Q: The target is a GP-PDE domain-containing protein from a Solirubrobacterales bacterium.

Target sequence: MLRIGHKGADALVPGNTIASFEKAVEVGVDVIELDVLWTEDGHPSIAPGKRSELVVAHDWHAAAAADERGERLTFEAALEAFTRPPLDRVVVNLDIKLPGRDYEVFDAVRRHRLIERTTISTMEISTVKKLGQLKREDEIRSGLGLGWTVPKVTRDWLGMPKVIRPALAMGLASVRIRMPGQVRRGFQGLEVDSVWAFFGVVTPRLVETVHDAGKKLNVWTVDDPQRIESLIELGVDGICSNDPRLFSV

Starting minibinder: MAEDEDEDEEEDEEDDKELLKVLKKFMAYLEELLKYFEKFDDEEVKEIKELIKEMMKEVKEEIKEIERK

Predicted starting complex, target first:
């Protein structure tokens, strides 16, 4: 079972930072997960005639907050950090948040010689397909891992009013029922090595479906020790947590 | 192979039956929740009512798709 640090060690050190990645390695993880994002071309914060840099951030609110503090972490700087101690031995999972710049992400990972230590995961099916094609076209057969993140989330449900949470739980139950079939059918059109599933949709049937297809199942984001124990018993391949100390108990 | 396709179709039919039960309960809950909030007219409640209506529309469409089969 792989120990995956969400944004590094977000519970200990603000995530999506080099310091958080280093803390996760210090505590003990096999994989560091981080988010890759960018701003749209022509945004007032971008110099005329330039594209925004790829940055390490989960969403626009996080990216804007980091910019205001002068703490922006560029994707290139993060990749460079993973080539040097203490981050030079850990596997990297890149969660791509937006479509449209997939080649740039792939190219950067290759230029930093991190292909063999990297998995790229995303909710965006079009991105998975494009990266699969780039992987096949590489002169040296690429060792890049590809992950499919499920379910696709189109709204920030965590920011919704408490009063609708029972309704959200009922909606999640419907997603849970559908998930094994959706994943099985999706494997027909996607060349992925792994599925990255929200813990609320993980069932014994989903684990069986993913494993019968010869793929790995990683679960996010789990900060409850009892849920970690239950997922290990179900036979999941990796668990993503904000607090890597939970893997030691 | 043909046997694998038959097993997948049987699982999908069983999933659809269970899903239909869950979706009908979900729709009933959303209807009661909307009735509760219709008594109020402040701005925060208007946002909640619109969210409930969006969820009801999606659930209704899902039920229709299953019942067409």
């Amino acid at each position: 079972m792989l120990r995956i640090g969400h944004k590094g060690a977000d519970a200990l050190v603000p995530g999506n930072t080099i310091a958080s990645f280093e803390k996760a390695v210090e505590v003990g993880v096999d994989v560091i997960e981080l988010d890759v994002l960018w701003t749209e071309d022509g945004h007032p914060s971008i110099a005329p005639g330039k594209r925004s840099e790829l940055v390490v951030a989960h969403d626009w609110h996080a990216a804007a907050a980091a910019d205001e503090r002068g703490e922006r972490l560029t994707f290139e700087a993060a990749l460079e950090a993973f080539t040097r101690p203490p981050l030079d031995r850990v596997v990297v999972n890149l969660d791509i948040k937006l479509p449209g710049r997939d080649y740039e992400v792939f190219d950067a990972v290759r230029r930093h010689r991190l292909i063999e230590r990297t998995t790229i995961s995303t909710m965006e099916i079009s991105t998975v397909k494009k990266l699969g094609q780039l992987k096949r076209e590489d002169e040296i057969r690429s060792g890049l891992g590809l992950g499919w993140t499920v379910p696709k989330v189109t709204r920030d449900w965590l920011g919704m009013p408490k009063v609708i949470r029972p309704a959200l739980a009922m909606g999640l139950a419907s997603v849970r029922i559908r998930m094994p079939g959706q994943v099985r059918r999706g494997f027909q059109g996607l060349e992925v090595d792994s599925v990255w599933a929200f813990f609320g949709v993980v069932t014994p049937r989903l684990v069986e479906t993913v494993h019968d297809a010869g793929k790995k199942l990683n679960v996010w984001t789990v900060d409850d020790p009892q849920r970690i124990e239950s997922l290990i018993e179900l036979g999941v391949d990796g668990i993503c947590s904000n607090d890597p100390r939970l893997f030691s108990v | 192979m043909a046997e694998d396709e038959d097993e997948d179709e049987e699982e999908d039919e069983e999933d659809d039956k269970e899903l239909l039960k869950v979706l009908k309960k979900f729709m009933a809950y959303l209807e009661e929740l909307l009735k509760y909030f219709e008594k109020f007219d402040d701005e925060e409640v208007k946002e909640i009512k619109e969210l409930i209506k969006e969820m009801m529309k999606e659930v209704k469409e899902e039920i229709k798709e299953i019942e067409r089969k």

A: All structures and effects on binding discussed here come from predicted complexes and the scoring of their interfaces, not from measurement.

Q: The first step gives the binder arginine in place of Glu13, which has no steady target contact, and tyrosine in place of Phe37, which rests on the target's Val163. What happens?

A: The variant is about level by the score with its parent, the best design so far, so the parent stays. Arg13 finds no lasting partner, Tyr37 still meets Val163, and binder Ile48 leaves target Pro161.

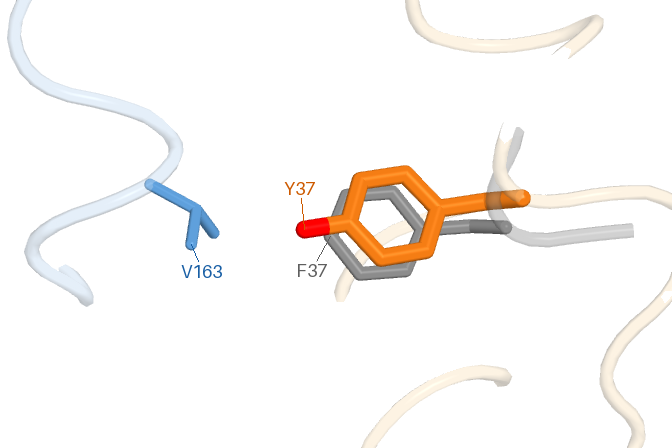
Tyrosine in place of Phe37 beside target Val163, with the old side chain gray, the new one orange and the target's residues blue. Here and below, any dashes link polar atoms that lie close in one sampled model; the text counts only contacts that most of the models share.

Q: What about lysine in place of Glu18, which lies against the target's Ile177?

A: Predicted affinity falls sharply, and the binder can no longer be placed with confidence. Reversing the charge may be costly near this arginine-rich stretch of the target.

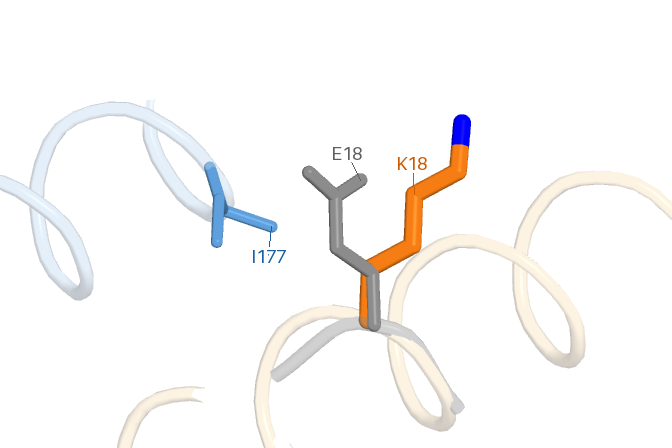
Lysine in place of Glu18, overlaid on the parent's pose, with target Ile177.

Q: Binder Asp15 forms a salt bridge with target Arg205, and binder Leu19 touches target Ser174 and Arg178. How do asparagine in place of Asp15 and glutamine in place of Leu19 fare?

A: The pair is far inferior by the score and yields no reliable pose. Losing a negative charge or a hydrophobic contact could each be responsible.

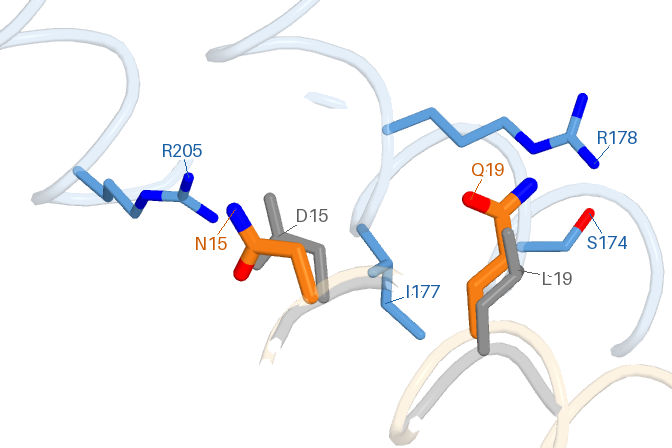
Glutamine in place of Leu19 and asparagine in place of Asp15, overlaid on the parent's pose, with target Ser174, Ile177, Arg178 and Arg205.

Q: And aspartate in place of Phe37, the ring on the target's Val163?

A: Predicted affinity hardly moves, and the parent is kept. Asp37 makes no steady contact, while binder Leu51 picks up target Met160. The ring seems dispensable.

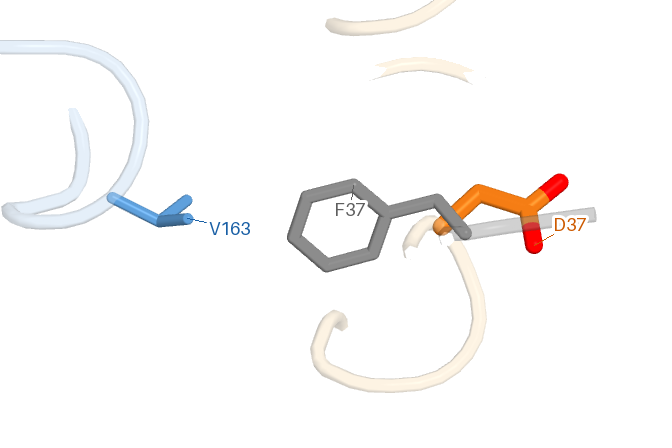
Aspartate in place of Phe37, with target Val163.

Q: What comes of lysine in place of Leu23, which only grazes the target's Ser174?

A: It underperforms badly in silico, leaving the binding mode uncertain. So slight a contact does not explain that. The leucine may help hold the binder's helices together, a job poorly suited to a charged side chain.

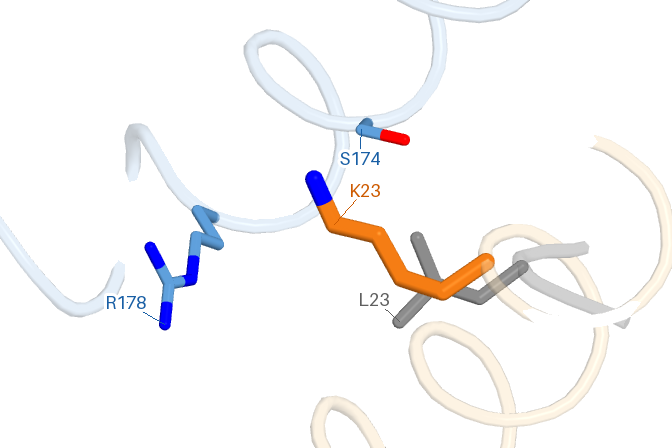
Lysine in place of Leu23, with target Ser174 and Arg178.

Q: Next come serine in place of Met1, which has no regular target partner, and tyrosine in place of Phe26, which covers target Ala167, Met170 and Gly171. What is the result?

A: Predicted affinity rises, and this design becomes the parent. Tyr26 keeps those contacts and adds a hydrogen bond to the backbone of Ala167, while Ser1 stays unengaged. Binder Leu51 and Ile52 gain target Met160 and Ile164 respectively, and binder Glu58 pairs with target Arg155. Binder Ile48 and Glu62 lose their packing against target Pro161 and Arg178. The hydrogen bond is a plausible cause, though neither replacement is tested alone.

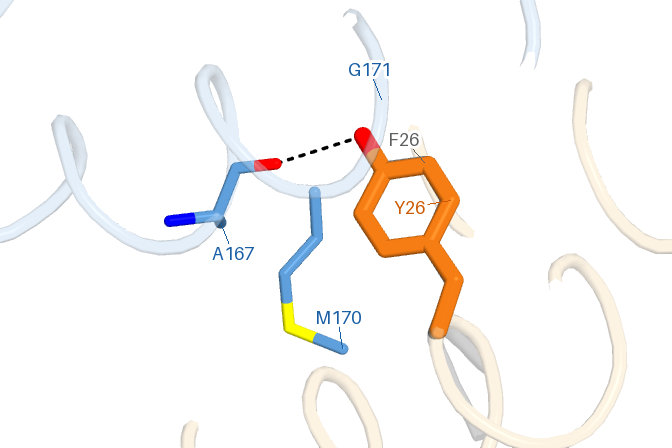
Tyrosine in place of Phe26, with target Ala167, Met170 and Gly171.

Q: Binder Glu62 makes a salt bridge to target Arg178. What does histidine in place of Glu62 do?

A: Predicted affinity falls steeply, and no dependable complex emerges. Histidine is shorter and mostly neutral, so it probably cannot stand in for the carboxylate opposite the arginine.

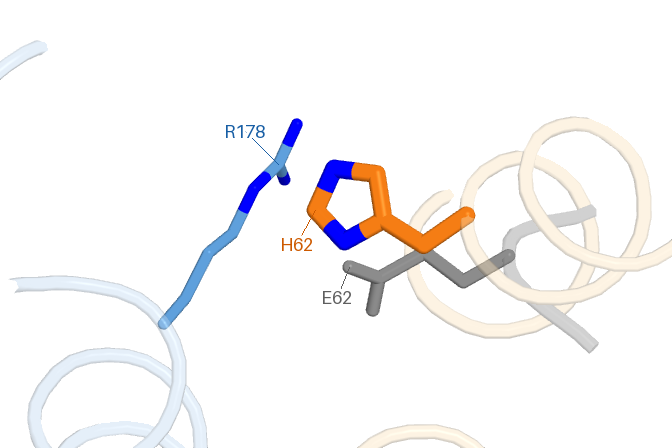
Histidine in place of Glu62, with target Arg178.

Q: How about tyrosine in place of Leu30, which just brushes the target's Ala167?

A: By the score it is greatly inferior, with no trustworthy pose to inspect. A larger, rigid ring may crowd either the target helix or the binder's own core.

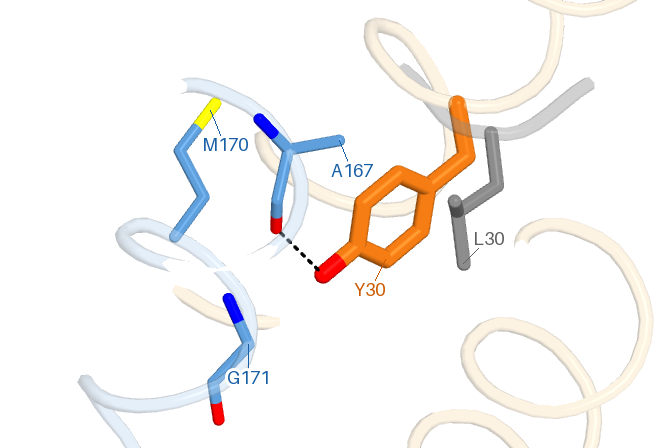
Tyrosine in place of Leu30, with target Ala167, Met170 and Gly171.

Q: Binder Tyr26 lies over target Ala167, Met170 and Gly171 and hydrogen-bonds to the Ala167 backbone. What follows from glutamine in place of Tyr26?

A: It outperforms the parent in silico by a wide margin and is carried forward. Gln26 retains the hydrogen bond and the Met170 contact. Binder Val22 and Lys25 now also reach Met170, Val22 leaves target Ser174, and binder Asp15 settles against target Ile177. A slimmer, flexible hydrogen-bond donor probably lets the neighbouring side chains fit more closely than the ring does.

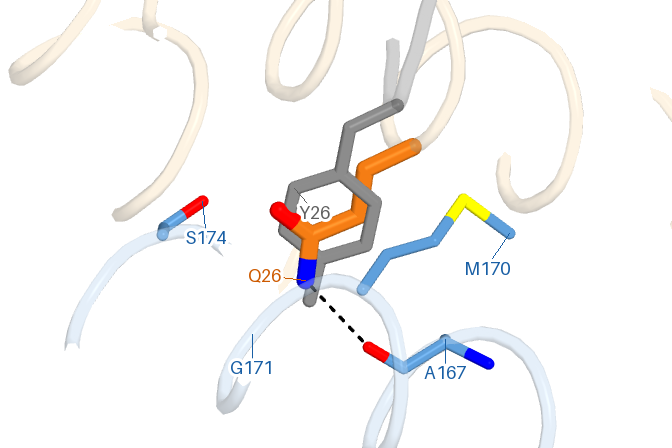
Glutamine in place of Tyr26, with target Ala167, Met170, Gly171 and Ser174.

Q: And isoleucine in place of Leu51, which sits against target Met160 and Ile164?

A: The two are roughly tied by the score, so leucine stays. Ile51 keeps both contacts and adds target Pro161, suggesting that this hydrophobic patch accepts either shape.

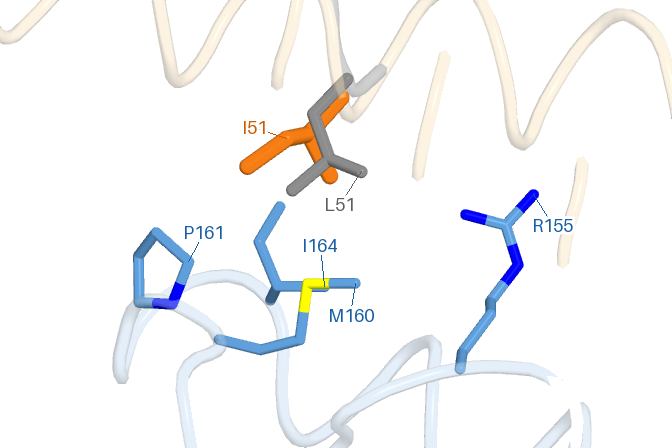
Isoleucine in place of Leu51, with target Arg155, Met160, Pro161 and Ile164.

Q: This step has valine in place of Leu19, which touches target Ser174 and Arg178, and alanine in place of Ile52, which touches target Ile164. How does it compare?

A: It is superior by the score and takes over as parent. Val19 keeps both partners and adds target Ile177, whereas Ala52 scarcely reaches Ile164. Binder Asp16 gains a salt bridge to Arg178, and binder Gln26 and Ile48 gain packing with target Ala167 and Val163 respectively. Binder Lys25 and Phe37 let go of target Met170 and Val163. Smaller side chains may let the helices seat better, but the credit cannot be divided between them.

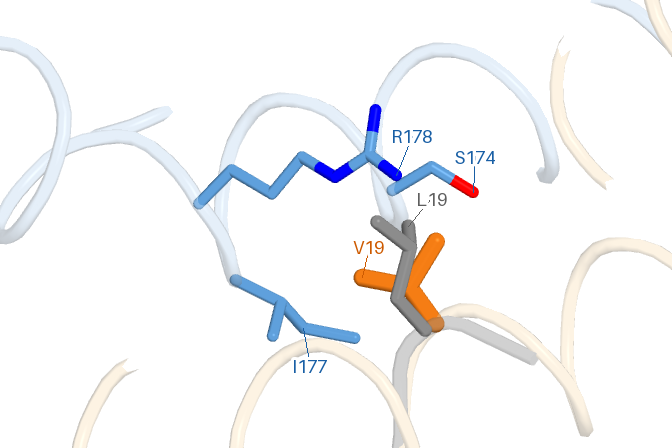
Valine in place of Leu19, with target Ser174, Ile177 and Arg178.

Q: What of alanine in place of Glu18 and leucine in place of Val19? Both old residues touch target Ile177, and the valine also meets target Ser174 and Arg178.

A: Predicted affinity falls. Both new residues keep those contacts, but binder Asp16 loses its bridge to Arg178. That bridge is also missing from the earlier parents with Leu19, so leucine may hinder it, though removing the charge of Glu18 could matter too.

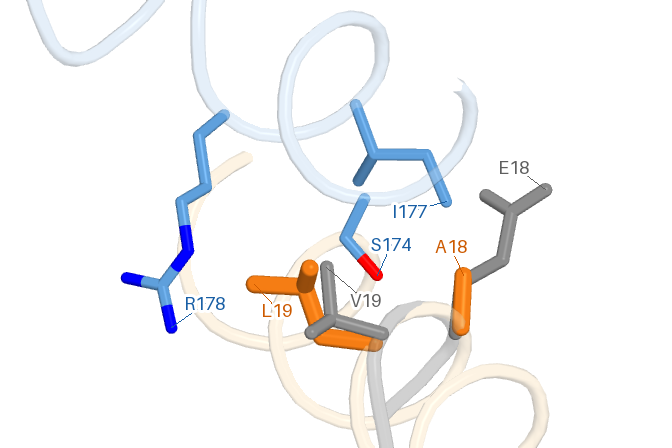
Leucine in place of Val19 and alanine in place of Glu18, with target Ser174, Ile177 and Arg178.

Q: Consider histidine in place of Asp15, which contacts target Ile177 and bridges to target Arg205, with valine in place of Lys25, which skims target Met170. What happens?

A: The variant underperforms in silico. His15 stays on Ile177 and hydrogen-bonds to its backbone, and Val25 leans on Met170, but the Arg205 bridge is gone. The charge pair may be worth more than the added contacts.

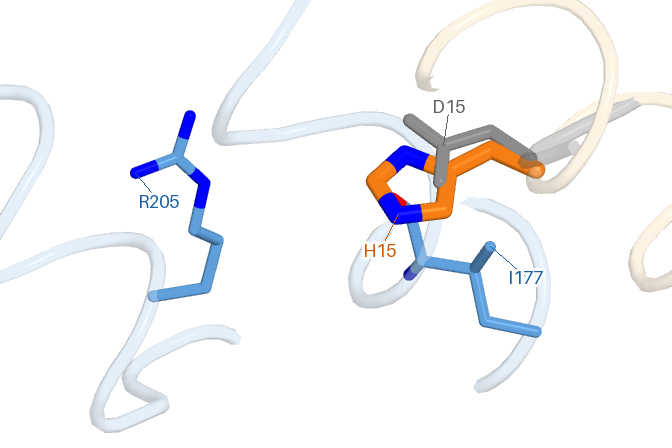
Histidine in place of Asp15, with target Ile177 and Arg205.

Q: How do glutamate in place of Asp16, a salt-bridge partner of target Arg178, and tryptophan in place of Leu33, which rests on target Val163, work out?

A: Together they are much inferior by the score. Glu16 keeps the bridge and Trp33 still meets Val163, so the contacts offer no explanation. The bulk of tryptophan or the extra flexibility of glutamate might be the cost.

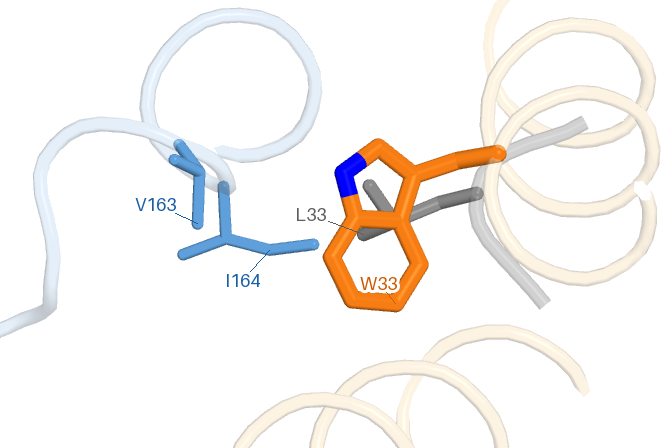
Tryptophan in place of Leu33, with target Val163 and Ile164.

Q: And tyrosine in place of Asp16, which pairs with target Arg178, alongside isoleucine in place of Val19, which meets target Ser174, Ile177 and Arg178?

A: There is a large fall in predicted affinity. Tyr16 has no stable contact, and Ile19 holds Ile177 and Arg178 but not Ser174. The lost salt bridge is a likely contributor, perhaps with the added bulk at binder position 19.

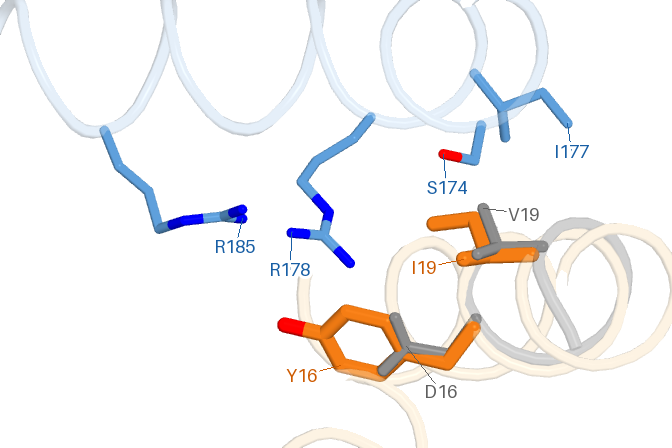
Isoleucine in place of Val19 and tyrosine in place of Asp16, with target Ser174, Ile177, Arg178 and Arg185.

Q: What about arginine in place of Ile66, which makes only glancing contact with target Arg178?

A: In silico it underperforms heavily. Arg66 lies against Arg178, bringing two positive charges together. Binder Asp16 loses its bridge to that arginine, and binder Val19 loses target Ser174. Repulsion probably unsettles this part of the interface.

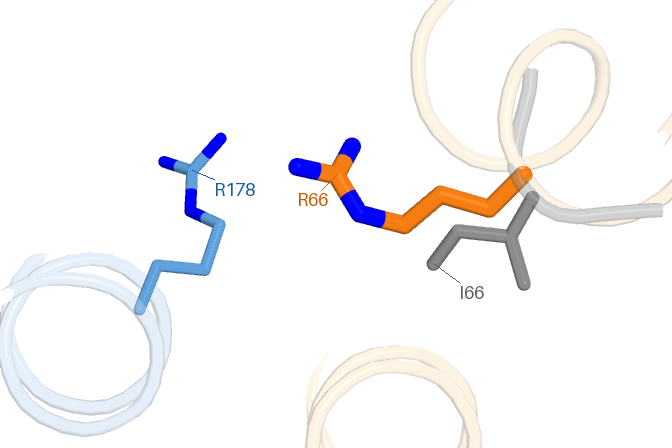
Arginine in place of Ile66, with target Arg178.

Q: Binder Val22 touches target Met170, while binder Tyr29 covers target Pro166, Ala167 and Met170 and hydrogen-bonds to the backbone of target Val163. What do isoleucine in place of Val22 and leucine in place of Tyr29 give?

A: A design that is inferior by the score. Both positions keep their packing, but leucine's side chain cannot make the hydrogen bond. Binder Lys25 regains Met170, and binder Phe37 takes over from binder Leu33 on Val163. The missing hydrogen bond may explain the decline, although Ile22 could share the blame.

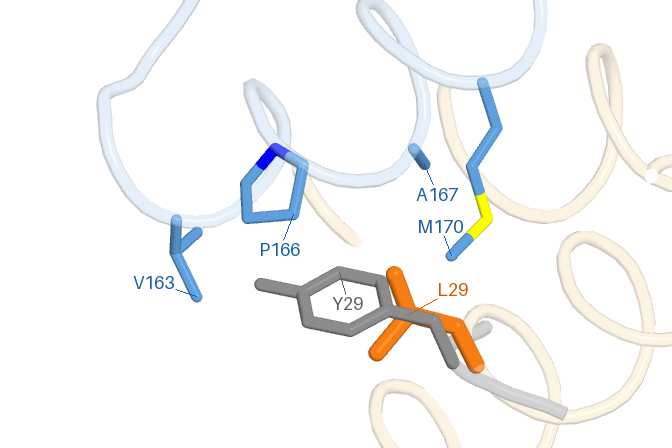
Leucine in place of Tyr29, with target Val163, Pro166, Ala167 and Met170.

Q: What happens with leucine in place of Asp12, which bridges to target Arg184 and Arg185, and asparagine in place of Asp15, which bridges to target Arg205 and touches target Ile177?

A: Predicted affinity falls a long way. Leu12 only grazes Arg185, and Asn15 keeps just Ile177. Besides those salt bridges, the one from binder Asp16 to target Arg178 goes, as does the contact of binder Val19 with target Ser174. Removing two acids likely loosens the helix from the arginine cluster.

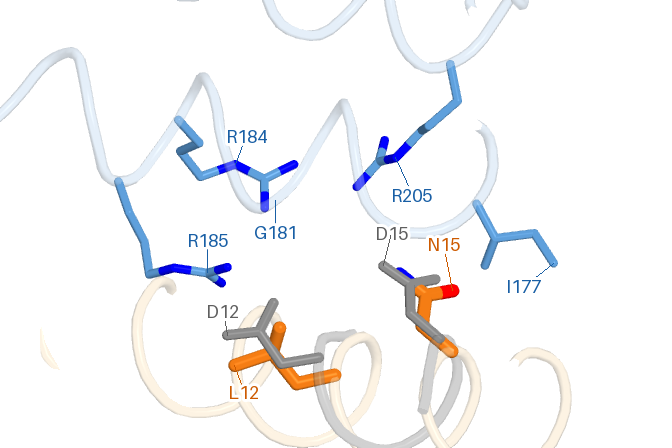
Asparagine in place of Asp15 and leucine in place of Asp12, with target Ile177, Gly181, Arg184, Arg185 and Arg205.

Q: Which design comes out best overall?

A: The one with serine in place of Met1, valine in place of Leu19, glutamine in place of Phe26 and alanine in place of Ile52. It is far superior to the start by the score, and its interface is predicted with confidence.

Its sequence: SAEDEDEDEEEDEEDDKEVLKVLKKQMAYLEELLKYFEKFDDEEVKEIKELAKEMMKEVKEEIKEIERK

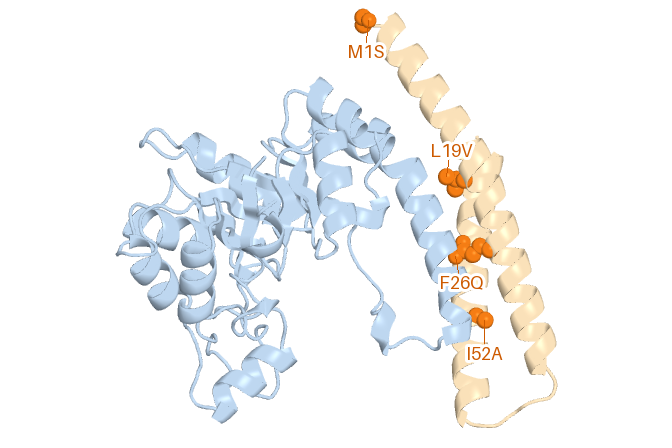
The whole final complex, with the target pale blue, the binder pale orange and the side chains that differ from the start as orange spheres.

Q: So what does this target want from a binder?

A: The predictions favor acids facing its arginines. On the binder's first helix, Asp8 and Asp12 meet target Arg184, Asp12 also meets target Arg185, Asp15 meets target Arg205, and Asp16 meets target Arg178. On the second, Glu58 and Glu62 pair with target Arg155 and Arg178.

They also favor modest hydrophobic side chains: binder Val19 and Val22 against target Ile177 and Met170, and binder Leu30, Leu33, Ile48, Leu51 and Met55 over the target's patch from Met160 to Leu168. Binder positions 26 and 29 suit side chains that both pack and hydrogen-bond to the target backbone, with glutamine at 26 the clearest single gain and tyrosine retained at 29. Binder position 37 is tolerant.

The predictions argue against positive charge at binder positions 18, 23 and 66, tyrosine at 30, and histidine at 62. Less certainly, since the replacements come in pairs, they disfavor extra bulk at 19 or 33 and giving up the acids at 12, 15 or 16.